# Reading an Antibody Interface on the Conjugal Transfer Protein TraB

The target was TraB, a conjugal transfer protein from Thermodesulfobacteriota; the sequence shown may be one domain of it. The binder was an antibody Fv, a heavy-chain and a light-chain variable domain.

Target sequence, TraB: MHAGSSDSAGQAAAPGKGEVVGRPVSDETVLKVAKEIVVKFIEVGRLSPVNFSETFREIHGTVRDTVRS
Starting binder, heavy chain then light chain: VH: EVQLVESGGGLVQPGGSLRLSCAASGFTISNSFMTWVRQAPGKGLEWIGYIVTKSGSAYYASWAKSRSTISRDTSKNTVYLQMGSLRAEDMAVYYCARSTQEDADILEAWGQGTTVTVSS VL: AIRMTQSPSSFSASTGDRVTITCQASESSSYGLSWYQQKPGKAPKLLIYYASYLQSGVPSRFSGSGSGTDFTLTISSLQPEDFATYYCAQAGSPFTAEYVFGGGTKVEIK

Predicted complex (target, then binder):
């Protein structure tokens, strides 16, 4: 519990190391993967300011849905 | 000022191959998206693919992928299209185009085209 | 892959007419739709991008509109140099490489 900024409260080894049904991939991890895909699309000229919001949403949704299967 | 000049067209036999060049002037291709489009006689425009000239990565229409290669030589300010296993339907005028800096799909400057004729 | 259907395939018009050309996509896309003009024996020329943005150097009588799957190119008062074939084009999805042109609309002198 409590506060531990620096603790080796190493919670047990990261939960989900094995096959842990029901432990979802974090939202932060989904966003990090989506960001990497978005950066690639920018580099190849297939994502620009005009289509950014809709395209990002499509990429994010695809990543999120993939990890839930 | 910006100019794109395609060359390398001509008569080829079925089953043969083509190698087209697109020489650019008035700008440096090194940070460009460069696109190939073709047009068969009396027909519409058909996108072939494009290249990210900075990295050399190229992307293709599904029909072109197995027999086409788009490449560049930045020292000559030139992009290339190679296509093998030619058929009658490959008879066309072939255009290259420069995209905008931000969007590979906006073809803002075009060459005059080079004609490929496939004998029957 | 996305399909682009242009209407009409051709028609005749007189100088001064208001001309409307339509383009319908088989599915909605987050990518911008562009319009190109091609005169006989010449390369295409970009007119409109992102459905409604006028390319530099293109006369203001040209305009584009539409969203989703339905797009329109309008020429408010047709000029002699506007007799040409017009193509729309769009990419379908961030996960495909394909960029697809419509079949074209030929504007002829009446």
């Amino acid at each position: 519990m409590h506060a531990g900024s620096s603790d080796s409260a190493g919670q047990a080894a990261a939960p989900g190391k094995g096959e842990v049904v029901g432990r979802p991939v974090s939202d932060e991890t989904v966003l990090k993967v989506a960001k990497e895909i978005v950066v690639k699309f920018i580099e190849v000229g297939r994502l620009s300011p005009v289509n950014f919001s809709e395209t990002f949403r499509e990429i994010h949704g695809t990543v999120r849905d993939t990890v839930r299967s | 000022e910006v100019q794109l000049v395609e060359s390398g067209g001509g008569l080829v036999q079925p089953g043969g191959s083509l190698r087209l060049s697109c020489a650019a002037s008035g700008f440096t291709i090194s940070n460009s998206f460069m696109t190939w489009v073709r047009q068969a006689p009396g027909k519409g425009l058909e996108w072939i693919g494009y290249i990210v000239t900075k990295s050399g990565s190229a992307y293709y229409a599904s029909w072109a992928k197995s027999r086409s290669t788009i490449s560049r030589d930045t020292s000559k300010n030139t992009v290339y299209l190679q296509m093998g296993s030619l058929r009658a339907e490959d008879m066309a005028v072939y255009y290259c185009a420069r995209s905008t800096q931000e969007d590979a799909d906006i073809l803002e400057a075009w060459g005059q085209g080079t004609t490929v004729t496939v004998s029957s | 892959a996305i399909r682009m259907t242009q209407s009409p395939s051709s028609f005749s018009a007189s100088t001064g007419d208001r001309v409307t050309i339509t383009c319908q996509a088989s599915e909605s896309s987050s990518y911008g739709l562009s319009w190109y003009q091609q005169k006989p024996g010449k390369a295409p020329k970009l007119l409109i991008y992102y459905a409604s943005y006028l390319q530099s150097g293109v006369p203001s009588r040209f305009s584009g509109s539409g969203s989703g799957t339905d797009f329109t190119l309008t020429i408010s008062s047709l000029q002699p140099e506007d007799f040409a074939t017009y193509y729309c084009a769009q990419a379908g999805s961030p996960f495909t490489a394909e960029y697809v042109f419509g079949g074209g609309t030929k504007v002829e002198i009446k």

Residues are numbered sequentially along each chain. Nothing here was measured in a binding experiment: the structures and the effects are all computed predictions.

## The site and the starting contacts

The site on TraB joined two helical stretches, Phe41 to Val44 and Glu54 to Ile59, through a loop from Gly45 to Asn51. It offered greasy side chains (Phe41, Val44, Val50, Ile59), polar ones (Ser48, Asn51, Thr55) and a positive charge, Arg46.

In the starting model, heavy-chain Phe33, Tyr50, Val52 and Tyr59 gathered around target Val44, while heavy-chain Ala104 paired backbone to backbone with target Gly45. Heavy-chain Asp105 formed a salt bridge with target Arg46. Light-chain Tyr31, Tyr50, Pro94 and Phe95 covered the loop and the helices.

Each mutant below was compared with the parent, the best design up to that point. A mutant predicted to be better became the new parent; otherwise the parent stayed.

## Val44, Arg46 and the helix faces

The first mutant, heavy-chain Y50P with light-chain A97V, was predicted to be deleterious. In the parent, heavy-chain Tyr50 hydrogen-bonded to the backbone of target Val44 and packed against Arg46, and light-chain Ala97 made a backbone hydrogen bond to Arg46. The mutant's pose was too uncertain to read new contacts. Proline has neither the ring nor the hydroxyl of tyrosine, which may explain part of the loss, but the swaps were not separated.

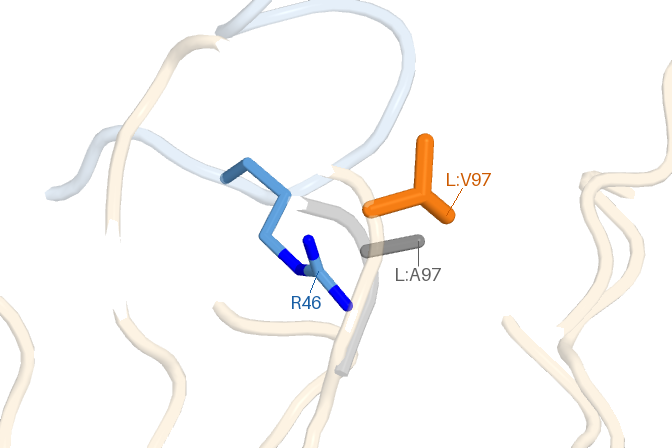
Light-chain A97V beside target Arg46, with the old side chain in gray, the new one in orange and the target in blue. Throughout, dashed lines are the polar contacts of just the one model drawn; the text counts only contacts that most of the models share.

Heavy-chain F33Y/D103E was predicted to be neutral, and the parent stayed. Tyr33 kept the packing on target Val44 and Gly45 and added hydrogen bonds to the backbone of Glu43 and Gly45. Glu103 packed on Ser48 and hydrogen-bonded to Asn51, where Asp103 had made only slight contact. Meanwhile, heavy-chain Asp105 lost its salt bridge and packing with Arg46, so gains and losses may have offset each other.

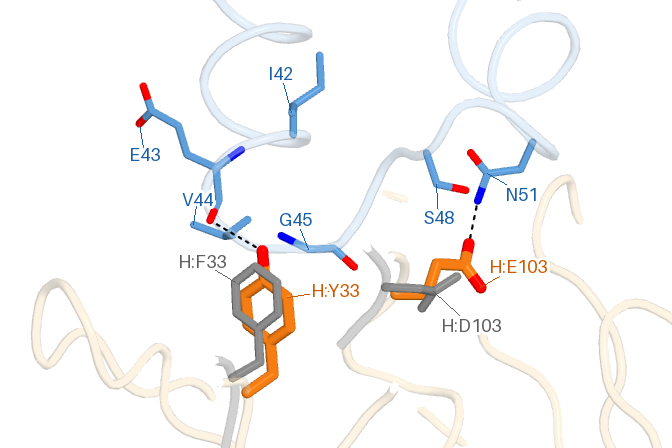
Heavy-chain F33Y and D103E near target Ile42, Glu43, Val44, Gly45, Ser48 and Asn51.

Heavy-chain D103P with light-chain F95A was expected to hurt. Light-chain Phe95 had packed on target Ile59 and Thr62, and heavy-chain Asp103 had only grazed Gly45 and Ser48. No reliable new pose emerged. Alanine removes the whole aromatic ring, a likely cost on a greasy surface, though D103P may have contributed.

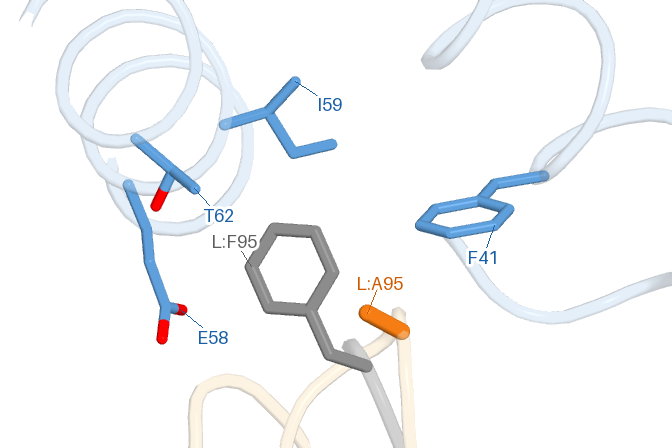
Light-chain F95A near target Phe41, Glu58, Ile59 and Thr62.

## The Arg46 side of the loop

Heavy-chain E102D with light-chain Y31N/S93N was predicted to leave affinity about unchanged. Light-chain Tyr31 had hydrogen-bonded to the backbone of target Arg46 and packed on it; Asn31 made only glancing contact with Arg46 and Asn51. Heavy-chain residue 102 and light-chain residue 93 stayed at the fringe. The contacts do not show what made up for the lost tyrosine.

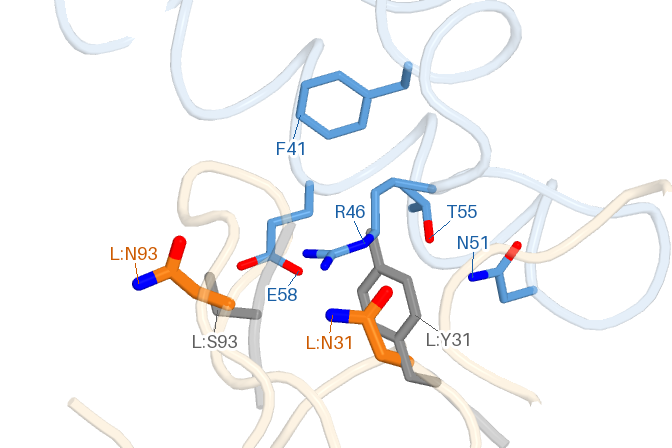
Light-chain Y31N and S93N near target Phe41, Arg46, Asn51, Thr55 and Glu58.

Heavy-chain F33Q/Y50Q/E102N was expected to be a weaker binder. The parent's Phe33 packed on target Val44 and Gly45, its Tyr50 held Val44 and Arg46, and its Glu102 brushed the loop. The mutant's contacts could not be placed with confidence. Replacing aromatic rings with polar amides beside Val44 probably cost greasy packing, but the blame cannot be divided.

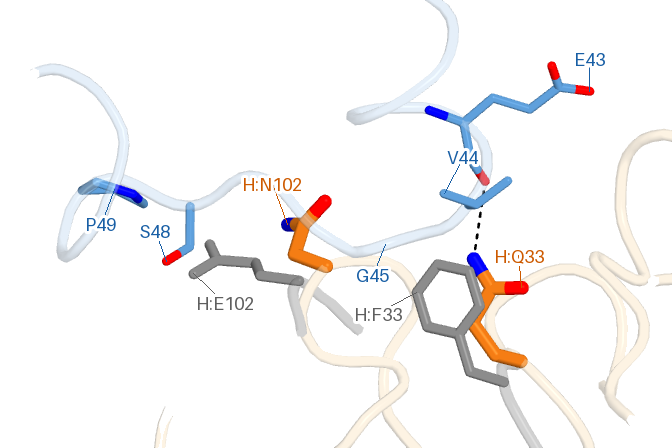
Heavy-chain F33Q and E102N near target Glu43, Val44, Gly45, Ser48 and Pro49.

Heavy-chain D105E with light-chain Y50M was predicted to be neutral. Glu105 settled into no lasting contact, so the salt bridge to target Arg46 disappeared. Light-chain Met50 kept the packing on Val50 but lost tyrosine's hydrogen bond to Ser48. Elsewhere, heavy-chain Tyr50 gained a hydrogen bond to Arg46, heavy-chain Asp103 gained one to Ser48, and light-chain Pro94 gained a backbone one to Arg46. These may have compensated.

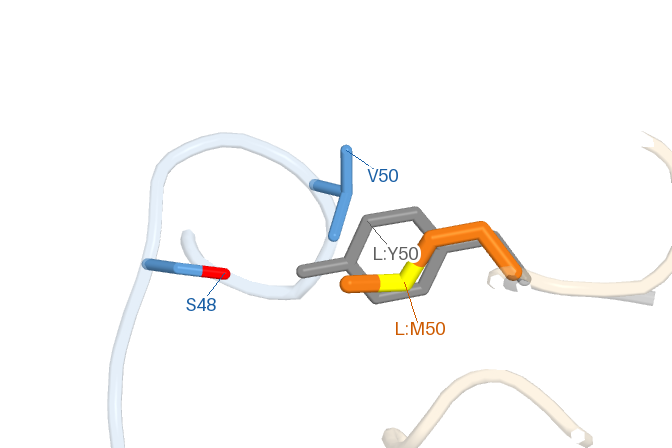
Light-chain Y50M near target Ser48 and Val50.

Heavy-chain Y50N/A104L was expected to reduce affinity. Tyr50 had served Val44 and Arg46 as before, and Ala104 had paired backbone to backbone with target Gly45 while packing on it. The new pose was not trustworthy. Leucine's extra bulk may have crowded the contact with Gly45, and asparagine lacks tyrosine's ring; either could have mattered.

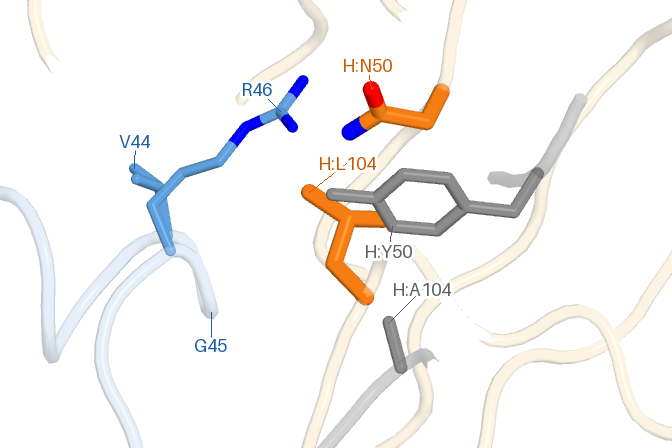
Heavy-chain A104L and Y50N near target Val44, Gly45 and Arg46.

## The loop from Arg46 to Asn51

Light-chain Y31N/A97P was predicted to be beneficial and became the new parent. Asn31 exchanged tyrosine's contacts with target Arg46 for a hydrogen bond to Asn51. Pro97 lost alanine's backbone hydrogen bond and only grazed Arg46. Heavy-chain Asp105 also let go of Arg46, and light-chain Ser30 lost its hydrogen bond to Thr55, while heavy-chain Tyr59 gained packing on Arg46, light-chain Ser30 on Asn51 and light-chain Tyr50 on Ser48. This mixed ledger does not clearly explain the improvement.

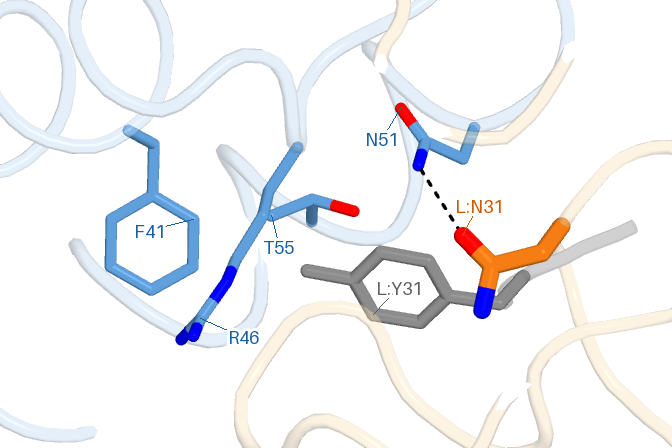
Light-chain Y31N near target Phe41, Arg46, Asn51 and Thr55.

Heavy-chain D103Y with light-chain S30T/Y99L was expected to enhance affinity, and it replaced the parent. Tyr103 packed on target Arg46, Leu47 and Ser48, where Asp103 had barely reached the loop. Thr30 kept serine's packing on Asn51 and Glu54 and added a hydrogen bond to Glu54. Residue 99 had no steady contact before or after, and heavy-chain Tyr59 lost its packing on Arg46. The larger aromatic surface at 103 is a plausible source of the gain, though not an isolated one.

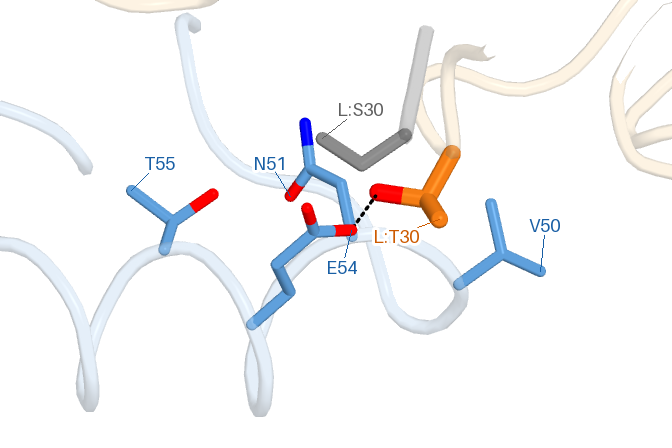
Light-chain S30T near target Val50, Asn51, Glu54 and Thr55.

Heavy-chain E102T/Y103K was predicted to be deleterious. Thr102 packed on target Ser48, where Glu102 had touched Gly45 and Leu47 lightly. Lys103 still packed on Arg46, Leu47 and Ser48, as Tyr103 had. Contact alone therefore does not explain the loss; a positive charge beside Arg46 is a reasonable suspect.

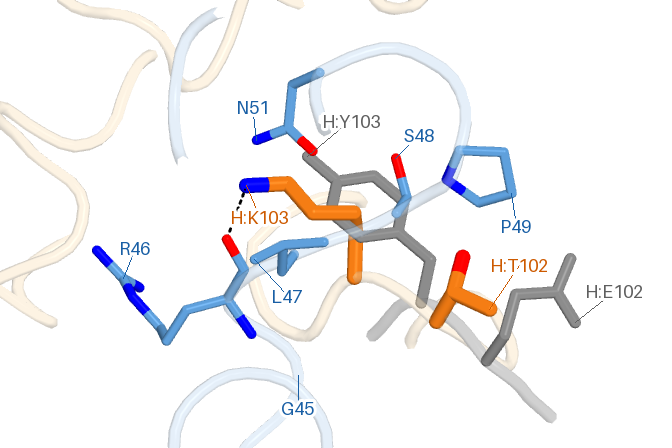
Heavy-chain Y103K and E102T near target Gly45, Arg46, Leu47, Ser48, Pro49 and Asn51.

## Val44, Pro49 and the aromatic anchors

Heavy-chain Y50F/V52T/Y59M was expected to hurt badly. Tyr50 had hydrogen-bonded to the backbone of target Val44, Val52 had packed on Val44, and Tyr59 had touched it lightly. The mutant had no dependable pose. Phenylalanine keeps the ring but lacks the hydroxyl, so a lost hydrogen bond may have contributed, alongside the other swaps.

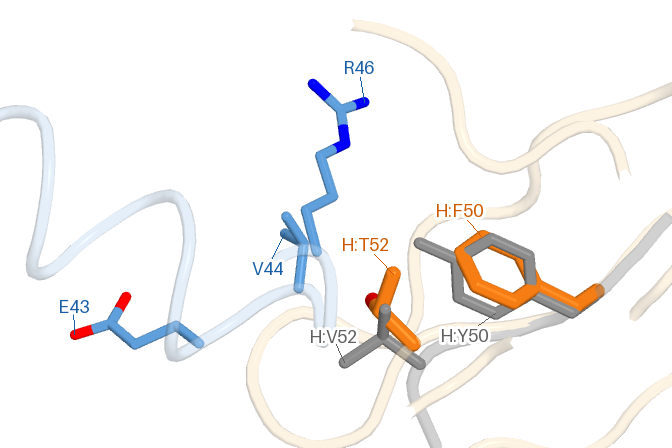
Heavy-chain Y50F and V52T laid onto the earlier design's pose, near target Glu43, Val44 and Arg46.

Heavy-chain E102W with light-chain G32L was expected to be a weaker binder. Trp102 packed on target Pro49 and Leu32 on Asn51, both beyond the parent's light touches. Yet heavy-chain Phe33 lost packing on Glu43, heavy-chain Tyr103 on Leu47, and light-chain Thr30 on Asn51. The added bulk may have disturbed these neighbors.

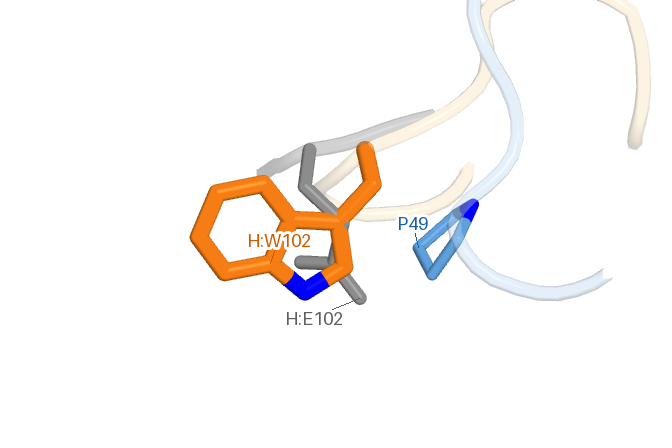
Heavy-chain E102W near target Pro49.

Heavy-chain F33L with light-chain F95W was predicted to be strongly deleterious. Heavy-chain Phe33 had packed on target Glu43, Val44 and Gly45, and light-chain Phe95 on Phe41, Glu58 and Ile59. Neither replacement could be placed confidently. Leucine is greasy but not aromatic, and tryptophan is larger than phenylalanine, so both shape and size may have counted.

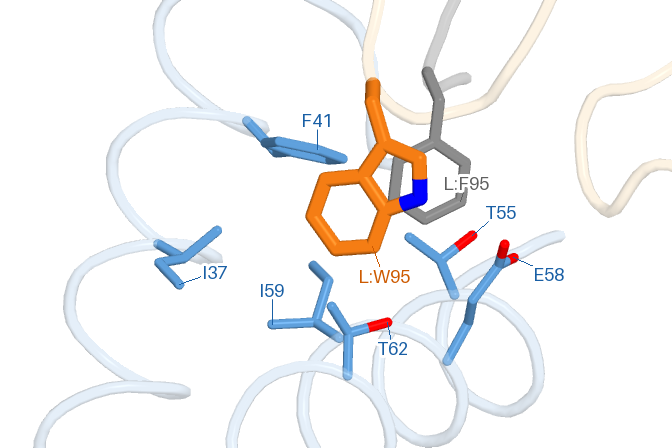
Light-chain F95W near target Ile37, Phe41, Thr55, Glu58, Ile59 and Thr62.

## Loop and helix together

Heavy-chain Y103Q with light-chain P94W was expected to reduce affinity. Gln103 hydrogen-bonded to target Ser48, including its backbone, but gave up packing on Arg46 and Leu47. Trp94 spread over Ile37, Phe41, Thr55 and Ile59 and made a backbone hydrogen bond to Arg46, yet lost proline's packing there. Light-chain Thr30 shifted from Asn51 to Thr55, and light-chain Asn31 lost its hydrogen bond to Asn51. The missing aromatic ring at 103 may have outweighed the new contacts.

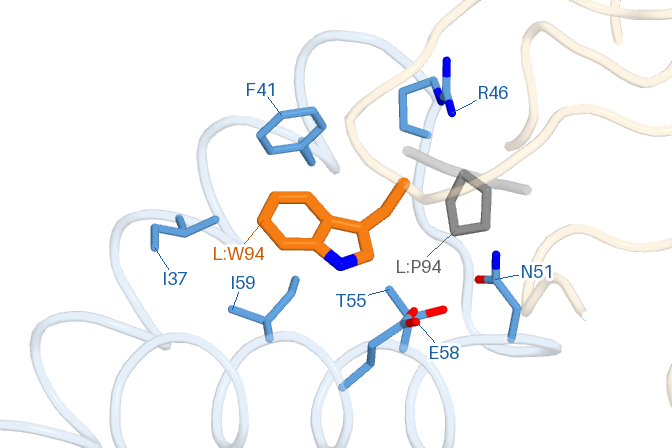
Light-chain P94W near target Ile37, Phe41, Arg46, Asn51, Thr55, Glu58 and Ile59.

Heavy-chain D105F with light-chain G32D was predicted to be beneficial and became the parent. Asp32 hydrogen-bonded to target Ser48 and Asn51, where glycine had only brushed Val50. Phe105 made slight contact with Gly45 and Arg46; Asp105 had held nothing steadily. Light-chain Asn31 traded its hydrogen bond to Asn51 for packing on Val50, and light-chain Pro94 gained packing on Leu47. A polar side chain facing polar loop residues probably helped, though D105F was not tested apart.

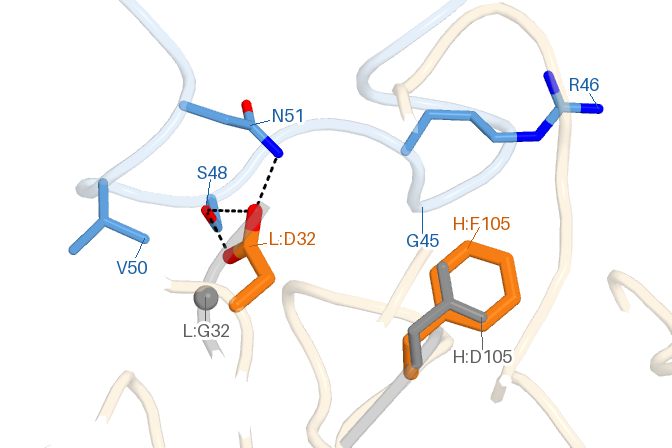
Light-chain G32D and heavy-chain D105F near target Gly45, Arg46, Ser48, Val50 and Asn51.

Heavy-chain F33I with light-chain Y50M was expected to be a much weaker binder. Ile33 kept packing on target Gly45 but lost Glu43 and Val44. Light-chain Met50 lost Ser48 and Pro49, kept Val50 and added Asn51. Heavy-chain Ala104 also lost its packing on Gly45. Light-chain Y50M had appeared in a neutral mutant of an earlier parent, so the loss of the ring at heavy-chain 33 is the likelier cause, not a proven one.

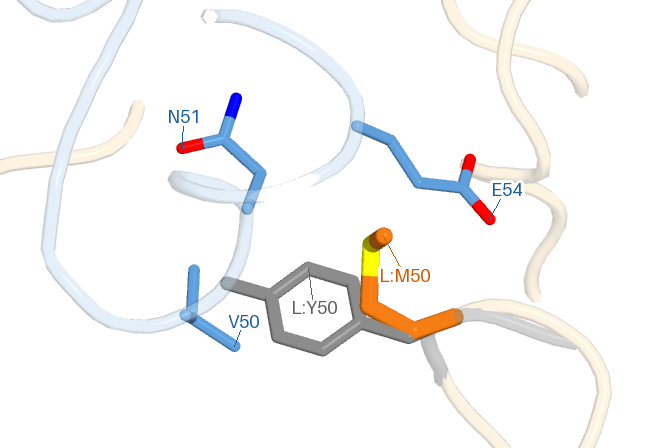
Light-chain Y50M, with the old binder laid onto the new pose, near target Val50, Asn51 and Glu54.

## Gly45 and the ring at heavy-chain 103

Heavy-chain Y103F/A104R was predicted to be strongly deleterious. Tyr103 had packed on target Arg46, Leu47 and Ser48, and Ala104 had paired with Gly45. No confident arrangement replaced them. Arginine is far larger than alanine and brings a positive charge near Arg46, a probable burden, while Y103F removed only a hydroxyl.

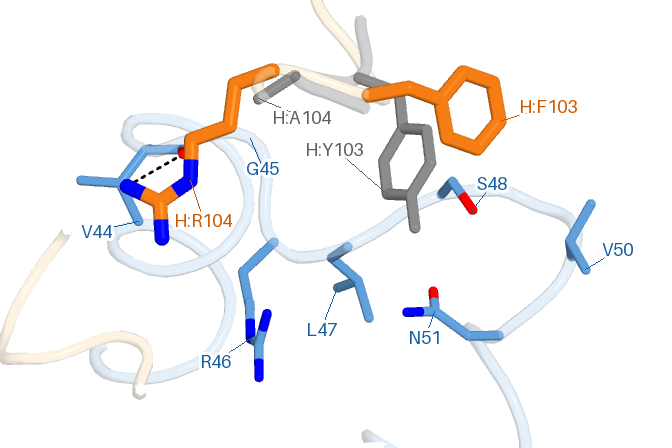
Heavy-chain Y103F and A104R near target Val44, Gly45, Arg46, Leu47, Ser48, Val50 and Asn51.

Heavy-chain Y103H with light-chain F95I was expected to hurt severely. His103 kept only target Ser48, and Ile95 kept only Phe41, losing Thr55, Glu58 and Ile59. Light-chain Asp32 gained packing on Val50. Smaller side chains at both positions probably surrendered too much surface.

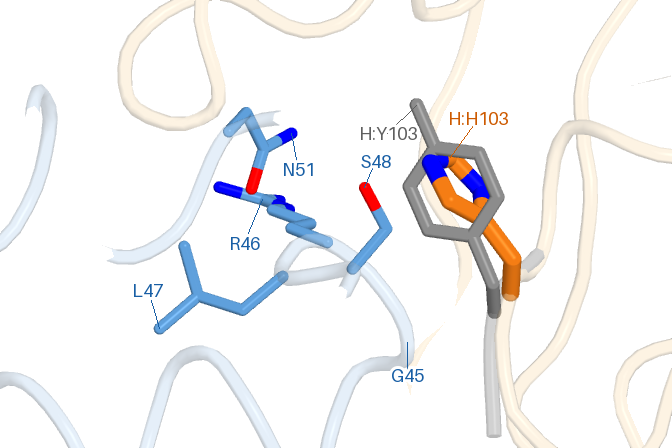
Heavy-chain Y103H near target Gly45, Arg46, Leu47, Ser48 and Asn51.

## The resulting design

The best design was the heavy-chain D105F/light-chain G32D mutant, which also carried heavy-chain D103Y and light-chain S30T, Y31N, A97P and Y99L. It was predicted to bind far more strongly than the starting antibody, with moderate confidence in its modelled interface.

Final binder, heavy chain then light chain: VH: EVQLVESGGGLVQPGGSLRLSCAASGFTISNSFMTWVRQAPGKGLEWIGYIVTKSGSAYYASWAKSRSTISRDTSKNTVYLQMGSLRAEDMAVYYCARSTQEYAFILEAWGQGTTVTVSS VL: AIRMTQSPSSFSASTGDRVTITCQASESSTNDLSWYQQKPGKAPKLLIYYASYLQSGVPSRFSGSGSGTDFTLTISSLQPEDFATYYCAQAGSPFTPELVFGGGTKVEIK

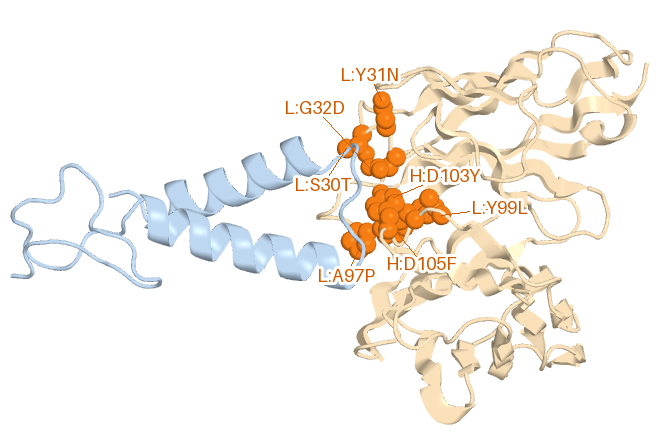
The whole final complex, with the target in pale blue, the binder in pale orange and the side chains that differ from the start as orange spheres.

## What this site wants from a binder

Around target Val44, the predictions favor an aromatic side chain at heavy-chain 33: tyrosine was tolerated, whereas mutants with glutamine, leucine or isoleucine fell behind. They also favor keeping tyrosine at heavy-chain 50, since every mutant that replaced it lost ground, always alongside other swaps. Heavy-chain 104 seems to want a small residue against Gly45; leucine and arginine both came with losses.

Along the loop, tyrosine at heavy-chain 103 looks best for covering Arg46, Leu47 and Ser48. Lysine, glutamine, phenylalanine and histidine all appeared in weaker mutants, so both ring and hydroxyl may matter. Light-chain 32 seems to suit a small polar residue that can reach Ser48 and Asn51; leucine there came with a loss. The salt bridge from heavy-chain Asp105 to Arg46 looks dispensable.

At the helices, light-chain Phe95 is best kept: alanine, tryptophan and isoleucine each accompanied a decline. The advice to avoid is trading these anchors for polar, oversized or ringless side chains, or counting new contacts as gains in themselves. Because most swaps were tested together, these remain predicted preferences, not settled rules.